# Reading an antibody interface with an S4 domain protein

The target is a bacterial RNA-binding S4 domain-containing protein: MNVQHFELDREFITLDNLLKFLAIASSGGAAKVMVAEGLVKVNGEIEQRKTRKLRAGDVVRVHGGEEIHITGGVSPQ

The starting binder is an antibody Fv: VH: EVQLVQSGAEVKKPGASVKVSCKASGYSFTNNWIHWVRQAPGQGLEWIGGIYPNHGRTKYRQKFQGRVTMTADTSTSTVYMELSSLRSEDTAVYYCARDGSPRFPLSSLFPFAVWGQGTLVTVSS VL: DVQVTQSPSSLSASVGDRVTITCRSSQSLENSEGTSELSWYLHKPGKAPQLLIYEASNRESGVPDRFSGSGSGTDFTLTISSLQPEDFATYYCMQTYSTLQTFGQGTKVEIK

A model of the two together, with the target as the first chain:
Amino acid sequence: MNVQHFELDREFITLDNLLKFLAIASSGGAAKVMVAEGLVKVNGEIEQRKTRKLRAGDVVRVHGGEEIHITGGVSPQ
Amino acid sequence: EVQLVQSGAEVKKPGASVKVSCKASGYSFTNNWIHWVRQAPGQGLEWIGGIYPNHGRTKYRQKFQGRVTMTADTSTSTVYMELSSLRSEDTAVYYCARDGSPRFPLSSLFPFAVWGQGTLVTVSS
Amino acid sequence: DVQVTQSPSSLSASVGDRVTITCRSSQSLENSEGTSELSWYLHKPGKAPQLLIYEASNRESGVPDRFSGSGSGTDFTLTISSLQPEDFATYYCMQTYSTLQTFGQGTKVEIK
């Protein structure tokens, strides 16, 4: 299993935007289809909402692919 | 200031390979895609592909799949594009460009606001 | 693939003219937030391309007011309200709806 980290620079990214950004889905429309087909889990559960907000600590798993750990990109430190 | 600085012009023979560098400065290198775009003489702009340095993941136009390789060296903030099996039609100016805006760097499919100066690659016998 | 097609391929104009260039996409470029993912660039020989308009209608910082973009979905227009000598260049639209970006074929604006 290939584990990747995705560092946020804001509060959240939506699932469809993450999938498109990482080129896992070829477009927002392709991301919608992928999610509707049950190919994506968030925190161990199949996610049905393409606009699911992903925050630091969330784990996204793509069927037959990678595991993506969402981390916080901005620290007040 | 955000800058992308490319390596110098190259002259190559058909069948050779070329590797063009693009050094980034003035921002956090790993969190933006770097794209490569070329323009052959008398032709329009043609997107080749891109690399996300944080993960090393790449995306390529199908036309270049199998001939192009993009890599990143995070320690030097530099991206490389290697194009192999060169032909005369690969003669072009090659540009690197960063996507995203400073306000929304994770919206990587934003426009290319920052461009390198271009690298002329000439393929001739 | 998402195709974008520009019209015209070239045009001749005089300083002070109003110029319009169209870009048509093979499918809607509207994302889930209602934003059209289409940008416009200016390109002169020997220089890097310059971003003019992003998200169909937003002018990039430092770009003169005479440049404006309009349209949504599949049909987009770049307008130069009063052509200046520095505006003779080739103009490109680009879609970023797909992760495989596509430029239009370009519109060369030449002095008449």

The site centres on a target helix carrying Asp16, Asn17, Lys20, Phe21 and Leu22, and continues through a loop to another helix at Gly28 and Gly29. Strand residues, including Gln4 to Glu7 and Glu66, and a loop around Arg10 also contribute.

Binder residues take H: for the heavy chain or L: for the light chain, while target residues have no prefix. Numbering is sequential along each chain. All structures and outcomes here come from comparing computed models, with nothing measured. Each round modifies the parent sequence, meaning the best design so far.

## The loops around the site

Round 1 puts methionine in place of H:Asn31 and tyrosine in place of H:Phe104. With both, the binder is predicted to bind about as well as the parent sequence, which stays. In CDR-H1, methionine rests against Glu7 and Asp9, where asparagine only grazes Glu7 and Phe21. In CDR-H3, tyrosine gives up phenylalanine's packing on Arg10. Gain and loss may cancel.

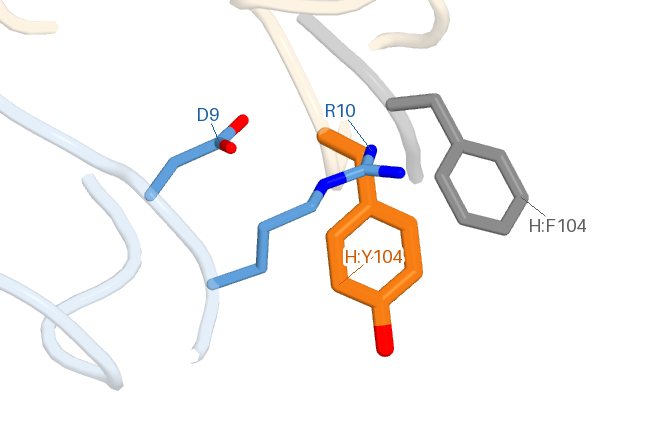
Tyrosine (orange) in place of H:Phe104 (gray), with target Asp9 and Arg10 (blue). Here and below, any dashes link polar atoms that lie close in one sampled model; the text follows the consensus of the predictions, so the two can differ.

In round 2, once valine is in place of L:Tyr97, the binder is expected to grip about as tightly as before, and the mutation is left behind. This CDR-L3 tyrosine lies against Ser27 and makes hydrogen bonds with Lys20 and Gly29. Valine only skims the area, so those contacts seem to bring little net benefit.

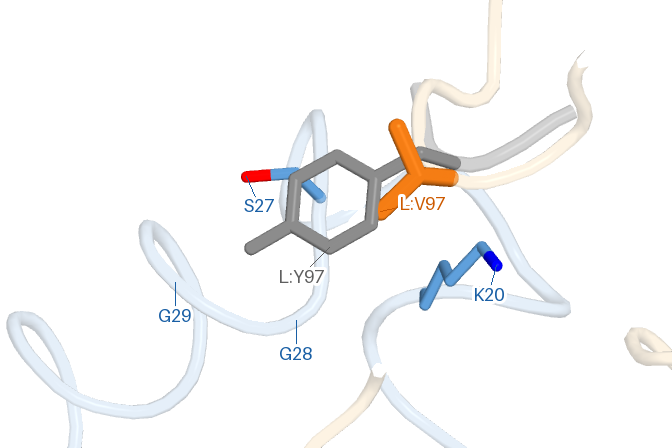
Valine in place of L:Tyr97, with Lys20, Ser27, Gly28 and Gly29.

For round 3, isoleucine in place of H:His55, predicted binding is flat, and histidine stays. From CDR-H2, histidine touches Gln4 and Leu22 and hydrogen-bonds to the His5 backbone. Isoleucine's side chain cannot make that bond and merely brushes Gln4, while H:Trp33 loses Leu22. The contacts do not explain why this costs so little.

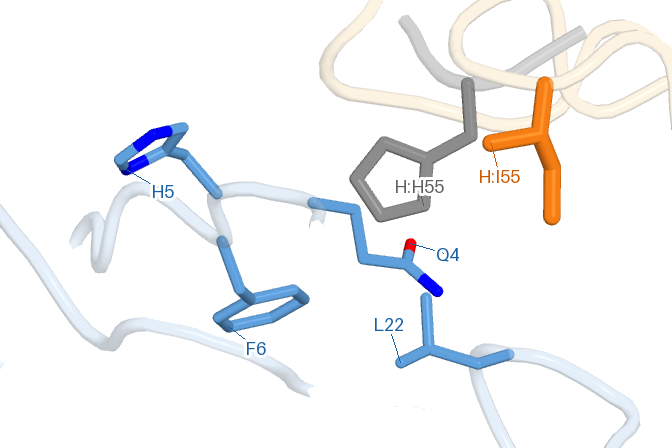
Isoleucine in place of H:His55, with Gln4, His5, Phe6 and Leu22.

Round 4 puts tryptophan in place of H:Arg57 and phenylalanine in place of L:Thr99, which reduces predicted binding, so neither is kept. In the parent sequence, the CDR-H2 arginine forms a salt bridge with Glu66 and both packs against and hydrogen-bonds to Leu22. The CDR-L3 threonine nestles among Lys20, Ala23 and Ser26. The variant cannot be placed reliably on the target. Either ring might crowd its site, but their effects cannot be separated.

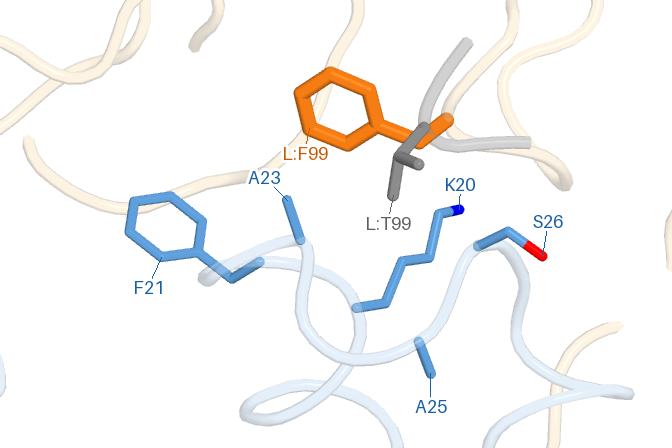
Phenylalanine in place of L:Thr99, with Lys20, Phe21, Ala23, Ala25 and Ser26.

The round 5 variant, with phenylalanine in place of H:Arg57 and histidine in place of L:Ser98, is predicted to bind far worse and is dropped. Its binding geometry is uncertain. Phenylalanine cannot form a salt bridge with Glu66, and histidine adds bulk where serine just reaches Ser26 and Ser27, so either could be responsible.

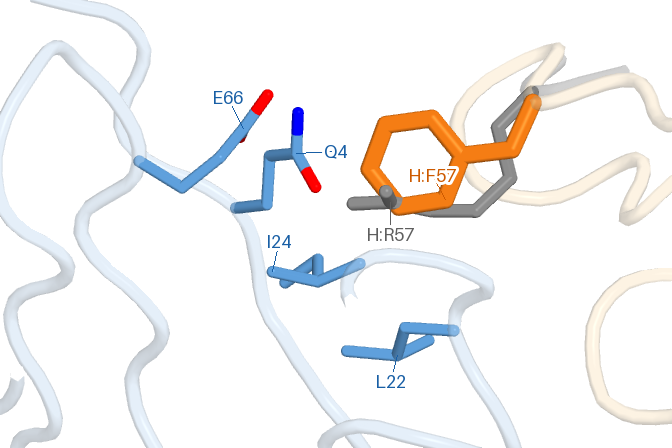
Phenylalanine in place of H:Arg57, with Gln4, Leu22, Ile24 and Glu66.

## CDR-H3, CDR-H2 and the central helix

In round 6, with tryptophan in place of H:Ser108, the binder is modelled as binding much the same, so serine stays. Serine has no lasting target contact, whereas tryptophan reaches Asn17. Laying a large ring against this polar residue apparently earns little.

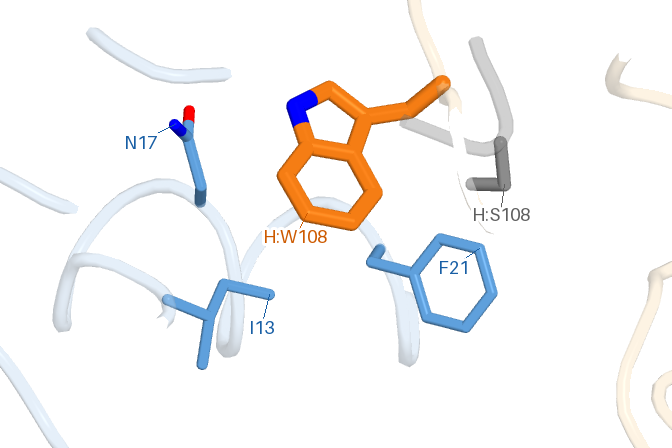
Tryptophan in place of H:Ser108, with Ile13, Asn17 and Phe21.

Once round 7 puts isoleucine in place of H:Leu106, the expected grip roughly matches that of the parent sequence, which is retained. Both isomers touch Asp9, but isoleucine adds packing with Phe6 and Phe21 and a hydrogen bond from its backbone to Asp9. More contacts need not mean a better design.

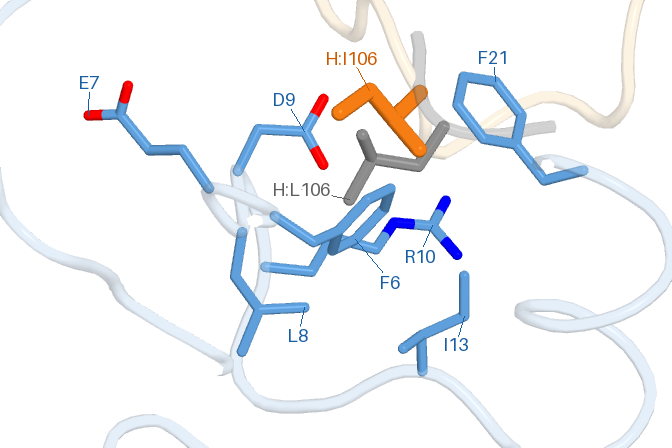
Isoleucine in place of H:Leu106, with Phe6 to Arg10, Ile13 and Phe21.

The call for round 8, leucine in place of H:Tyr52, is flat predicted binding, and tyrosine stays. The CDR-H2 ring covers Phe21 and Leu22. Leucine keeps only Phe21, and H:Trp33 loses Leu22 too. A smaller hydrophobic side chain seems adequate on this nonpolar patch.

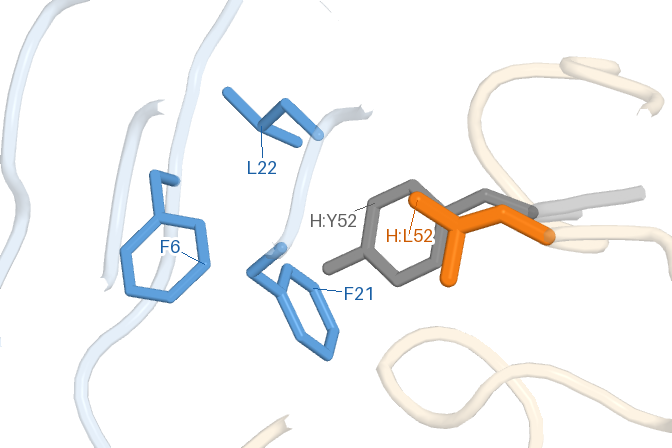
Leucine in place of H:Tyr52, with Phe6, Phe21 and Leu22.

Round 9 puts serine in place of H:Asp99. The effect on predicted binding is a large improvement, and this becomes the parent sequence. Neither residue, at the base of CDR-H3, holds a steady contact with the target, so contacts offer no explanation. Removing a partly buried charge might help the loop settle, but that is conjecture.

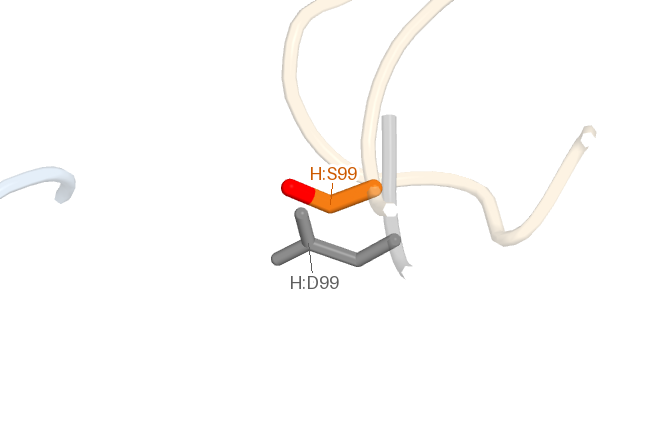
Serine in place of H:Asp99, with no target residue near enough to draw.

The round 10 variant, lysine in place of H:Arg57, is predicted to bind worse and is set aside. Arginine now lies against Leu22 and Ile24 while pairing with Glu66. Lysine keeps the salt bridge and hydrogen-bonds to the Leu22 backbone, but loses that packing. Elsewhere, H:Trp33 loses Leu22 and H:Leu106 loses Asp9, while H:Leu109 gains Ile13 and L:Ser32 gains Lys50. Charge alone appears insufficient, and arginine's broad, flat tip probably matters too.

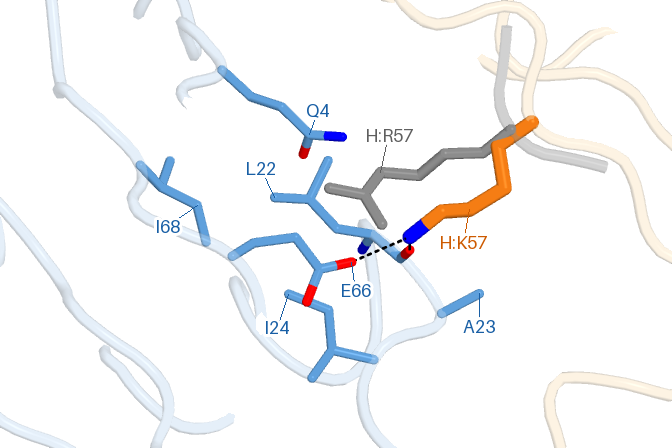
Lysine in place of H:Arg57, with Leu22, Ile24, Glu66 and their neighbours.

In round 11, with glutamate in place of H:Phe110, the binder is expected to bind worse, so phenylalanine stays. Its ring, in CDR-H3, sits against Lys20 and Phe21. Glutamate finds no stable partner, even in the positively charged Lys20. This spot seems to reward nonpolar packing.

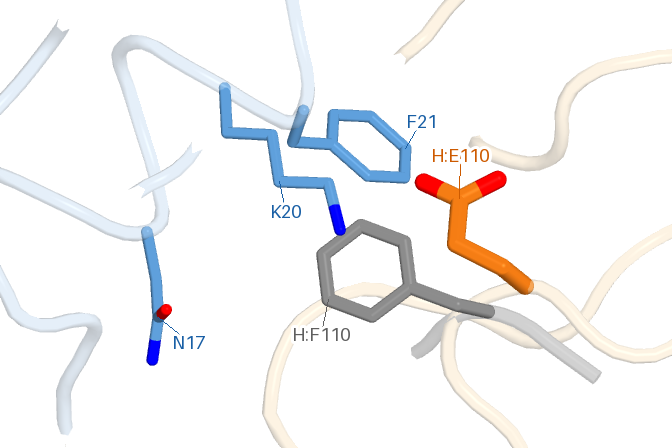
Glutamate in place of H:Phe110, with Asn17, Lys20 and Phe21.

## The light-chain edge and the heavy loops opposite

Once round 12 puts glutamate in place of L:Tyr97, the binder is predicted to grip more tightly, and the mutation joins the parent sequence. Tyrosine's contacts with Lys20 and Ser27 give way to packing on Gly28, and glutamate hydrogen-bonds to the backbones of both Gly28 and Gly29. These glycines begin a helix, where exposed amide groups often welcome a negative charge, something neither tyrosine nor valine offers. New contacts of H:Leu109 with Ile13 and L:Ser32 with Lys50 may also help.

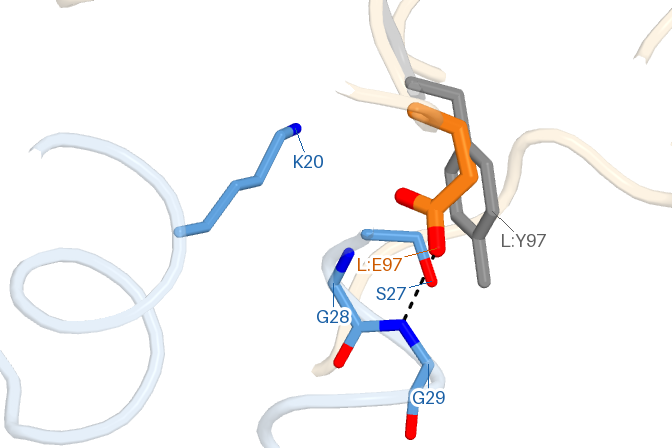
Glutamate in place of L:Tyr97, with Lys20, Ser27, Gly28 and Gly29.

For round 13, leucine in place of H:Asn32 and histidine in place of L:Ser98, predicted binding is sharply down, and neither is kept. The original residues make only glancing contact, asparagine with Phe21 and serine with Ser26 and Ser27. The variant yields no trustworthy bound structure. This histidine also appears in the steep decline of round 5, which makes it a suspect, though neither round isolates it.

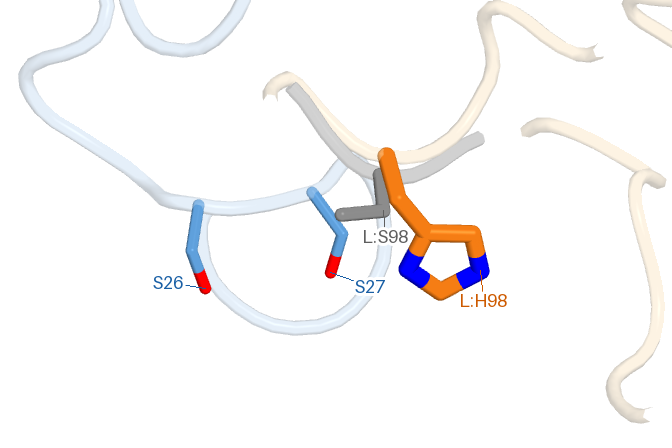
Histidine in place of L:Ser98, with Ser26 and Ser27.

Round 14 puts glycine in place of H:Phe104 and tyrosine in place of L:Glu97. Together they reduce modelled binding, and the parent sequence stands. Glycine loses the ring's contact, now with Asp9. Tyrosine returns to Lys20 and Ser27, giving up the bonds to Gly28 and Gly29. H:Leu109 also loses Asn17, while H:His55 gains a hydrogen bond to Gln4. Round 12 suggests that removing glutamate explains at least part of the decline.

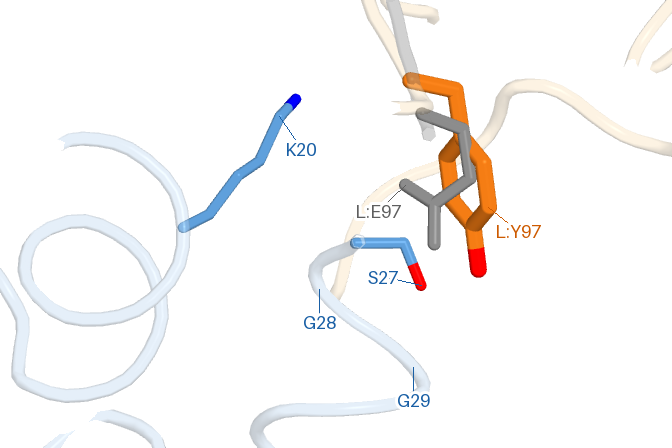
Tyrosine in place of L:Glu97, with Lys20, Ser27, Gly28 and Gly29.

The round 15 variant, with alanine in place of H:Pro105 and valine in place of L:Thr99, is predicted to bind better and becomes the parent sequence. Proline has no steady contact at this stage, whereas alanine grazes Arg10 and the neighbouring H:Leu106 backbone gains a hydrogen bond to it. Valine, shaped much like threonine, keeps the packing on Lys20, Ala23 and Ser26 and the backbone pairing with Ser26, losing the hydroxyl's bond. A freer CDR-H3, a more nonpolar contact in CDR-L3, or both could account for the gain.

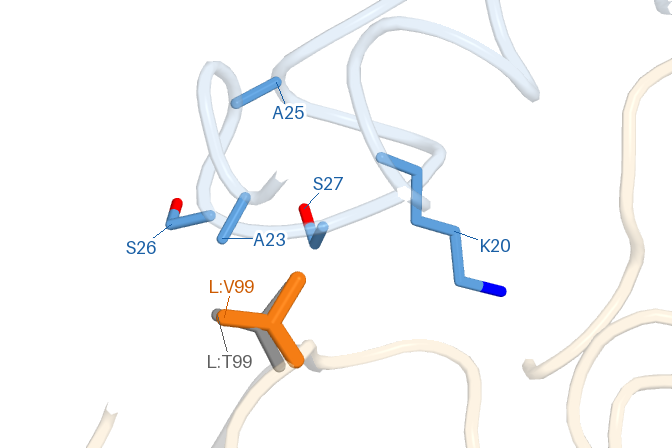
Valine in place of L:Thr99, with Lys20, Ala23, Ala25 and Ser26.

In round 16, with aspartate in place of L:Glu30, the binder is predicted to bind about the same, and glutamate stays. This CDR-L1 position's backbone hydrogen bond to Lys32 fades to a light touch, and L:Glu33 comes near the similarly charged Asp16. Both changes look unfavourable, yet this edge appears to tolerate them.

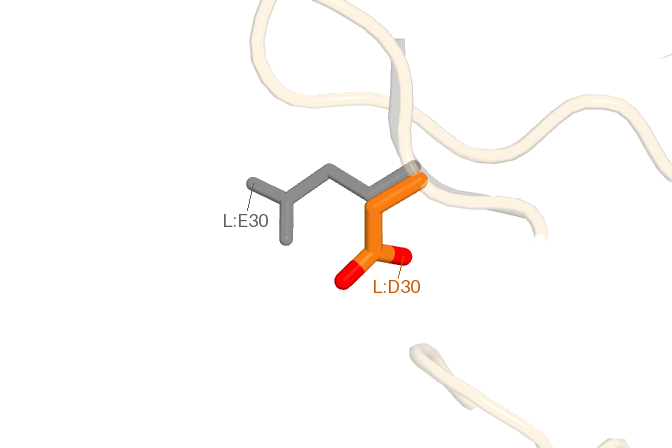
Aspartate in place of L:Glu30, with no target residue near enough to draw.

## The interface as a whole

The best design comes from round 15 and is predicted to bind far better than the start. It carries H:Ser99, H:Ala105, L:Glu97 and L:Val99: VH: EVQLVQSGAEVKKPGASVKVSCKASGYSFTNNWIHWVRQAPGQGLEWIGGIYPNHGRTKYRQKFQGRVTMTADTSTSTVYMELSSLRSEDTAVYYCARSGSPRFALSSLFPFAVWGQGTLVTVSS VL: DVQVTQSPSSLSASVGDRVTITCRSSQSLENSEGTSELSWYLHKPGKAPQLLIYEASNRESGVPDRFSGSGSGTDFTLTISSLQPEDFATYYCMQTESVLQTFGQGTKVEIK

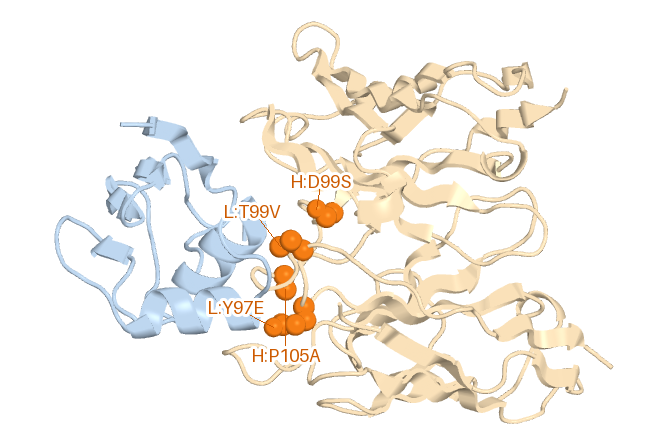
The whole complex, with the target pale blue, the binder pale orange and side chains that differ from the start as orange spheres.

The predictions favor a nonpolar cover over Phe21 and its neighbours, supplied by H:Trp33, H:Tyr52, H:Leu109 and H:Phe110, with leucine tolerated at H:52. Beside it, they prefer arginine at H:57, which combines packing with a salt bridge to Glu66. On the light chain they favor glutamate at L:97, facing Gly28 and Gly29, and a compact side chain at L:99, where valine is favored jointly with alanine at H:105. Serine is strongly preferred to aspartate at H:99, despite making no steady contact. The modelled links from L:Glu37 and L:Thr96 to Lys20, and from L:Ser32 to Asp16, appear in both the starting and best designs but go untested.

The predictions argue against glutamate at H:110 and lysine at H:57. Ring-bearing side chains at H:57, L:98 and L:99, and leucine at H:32, also call for caution, although that evidence comes only from paired mutations.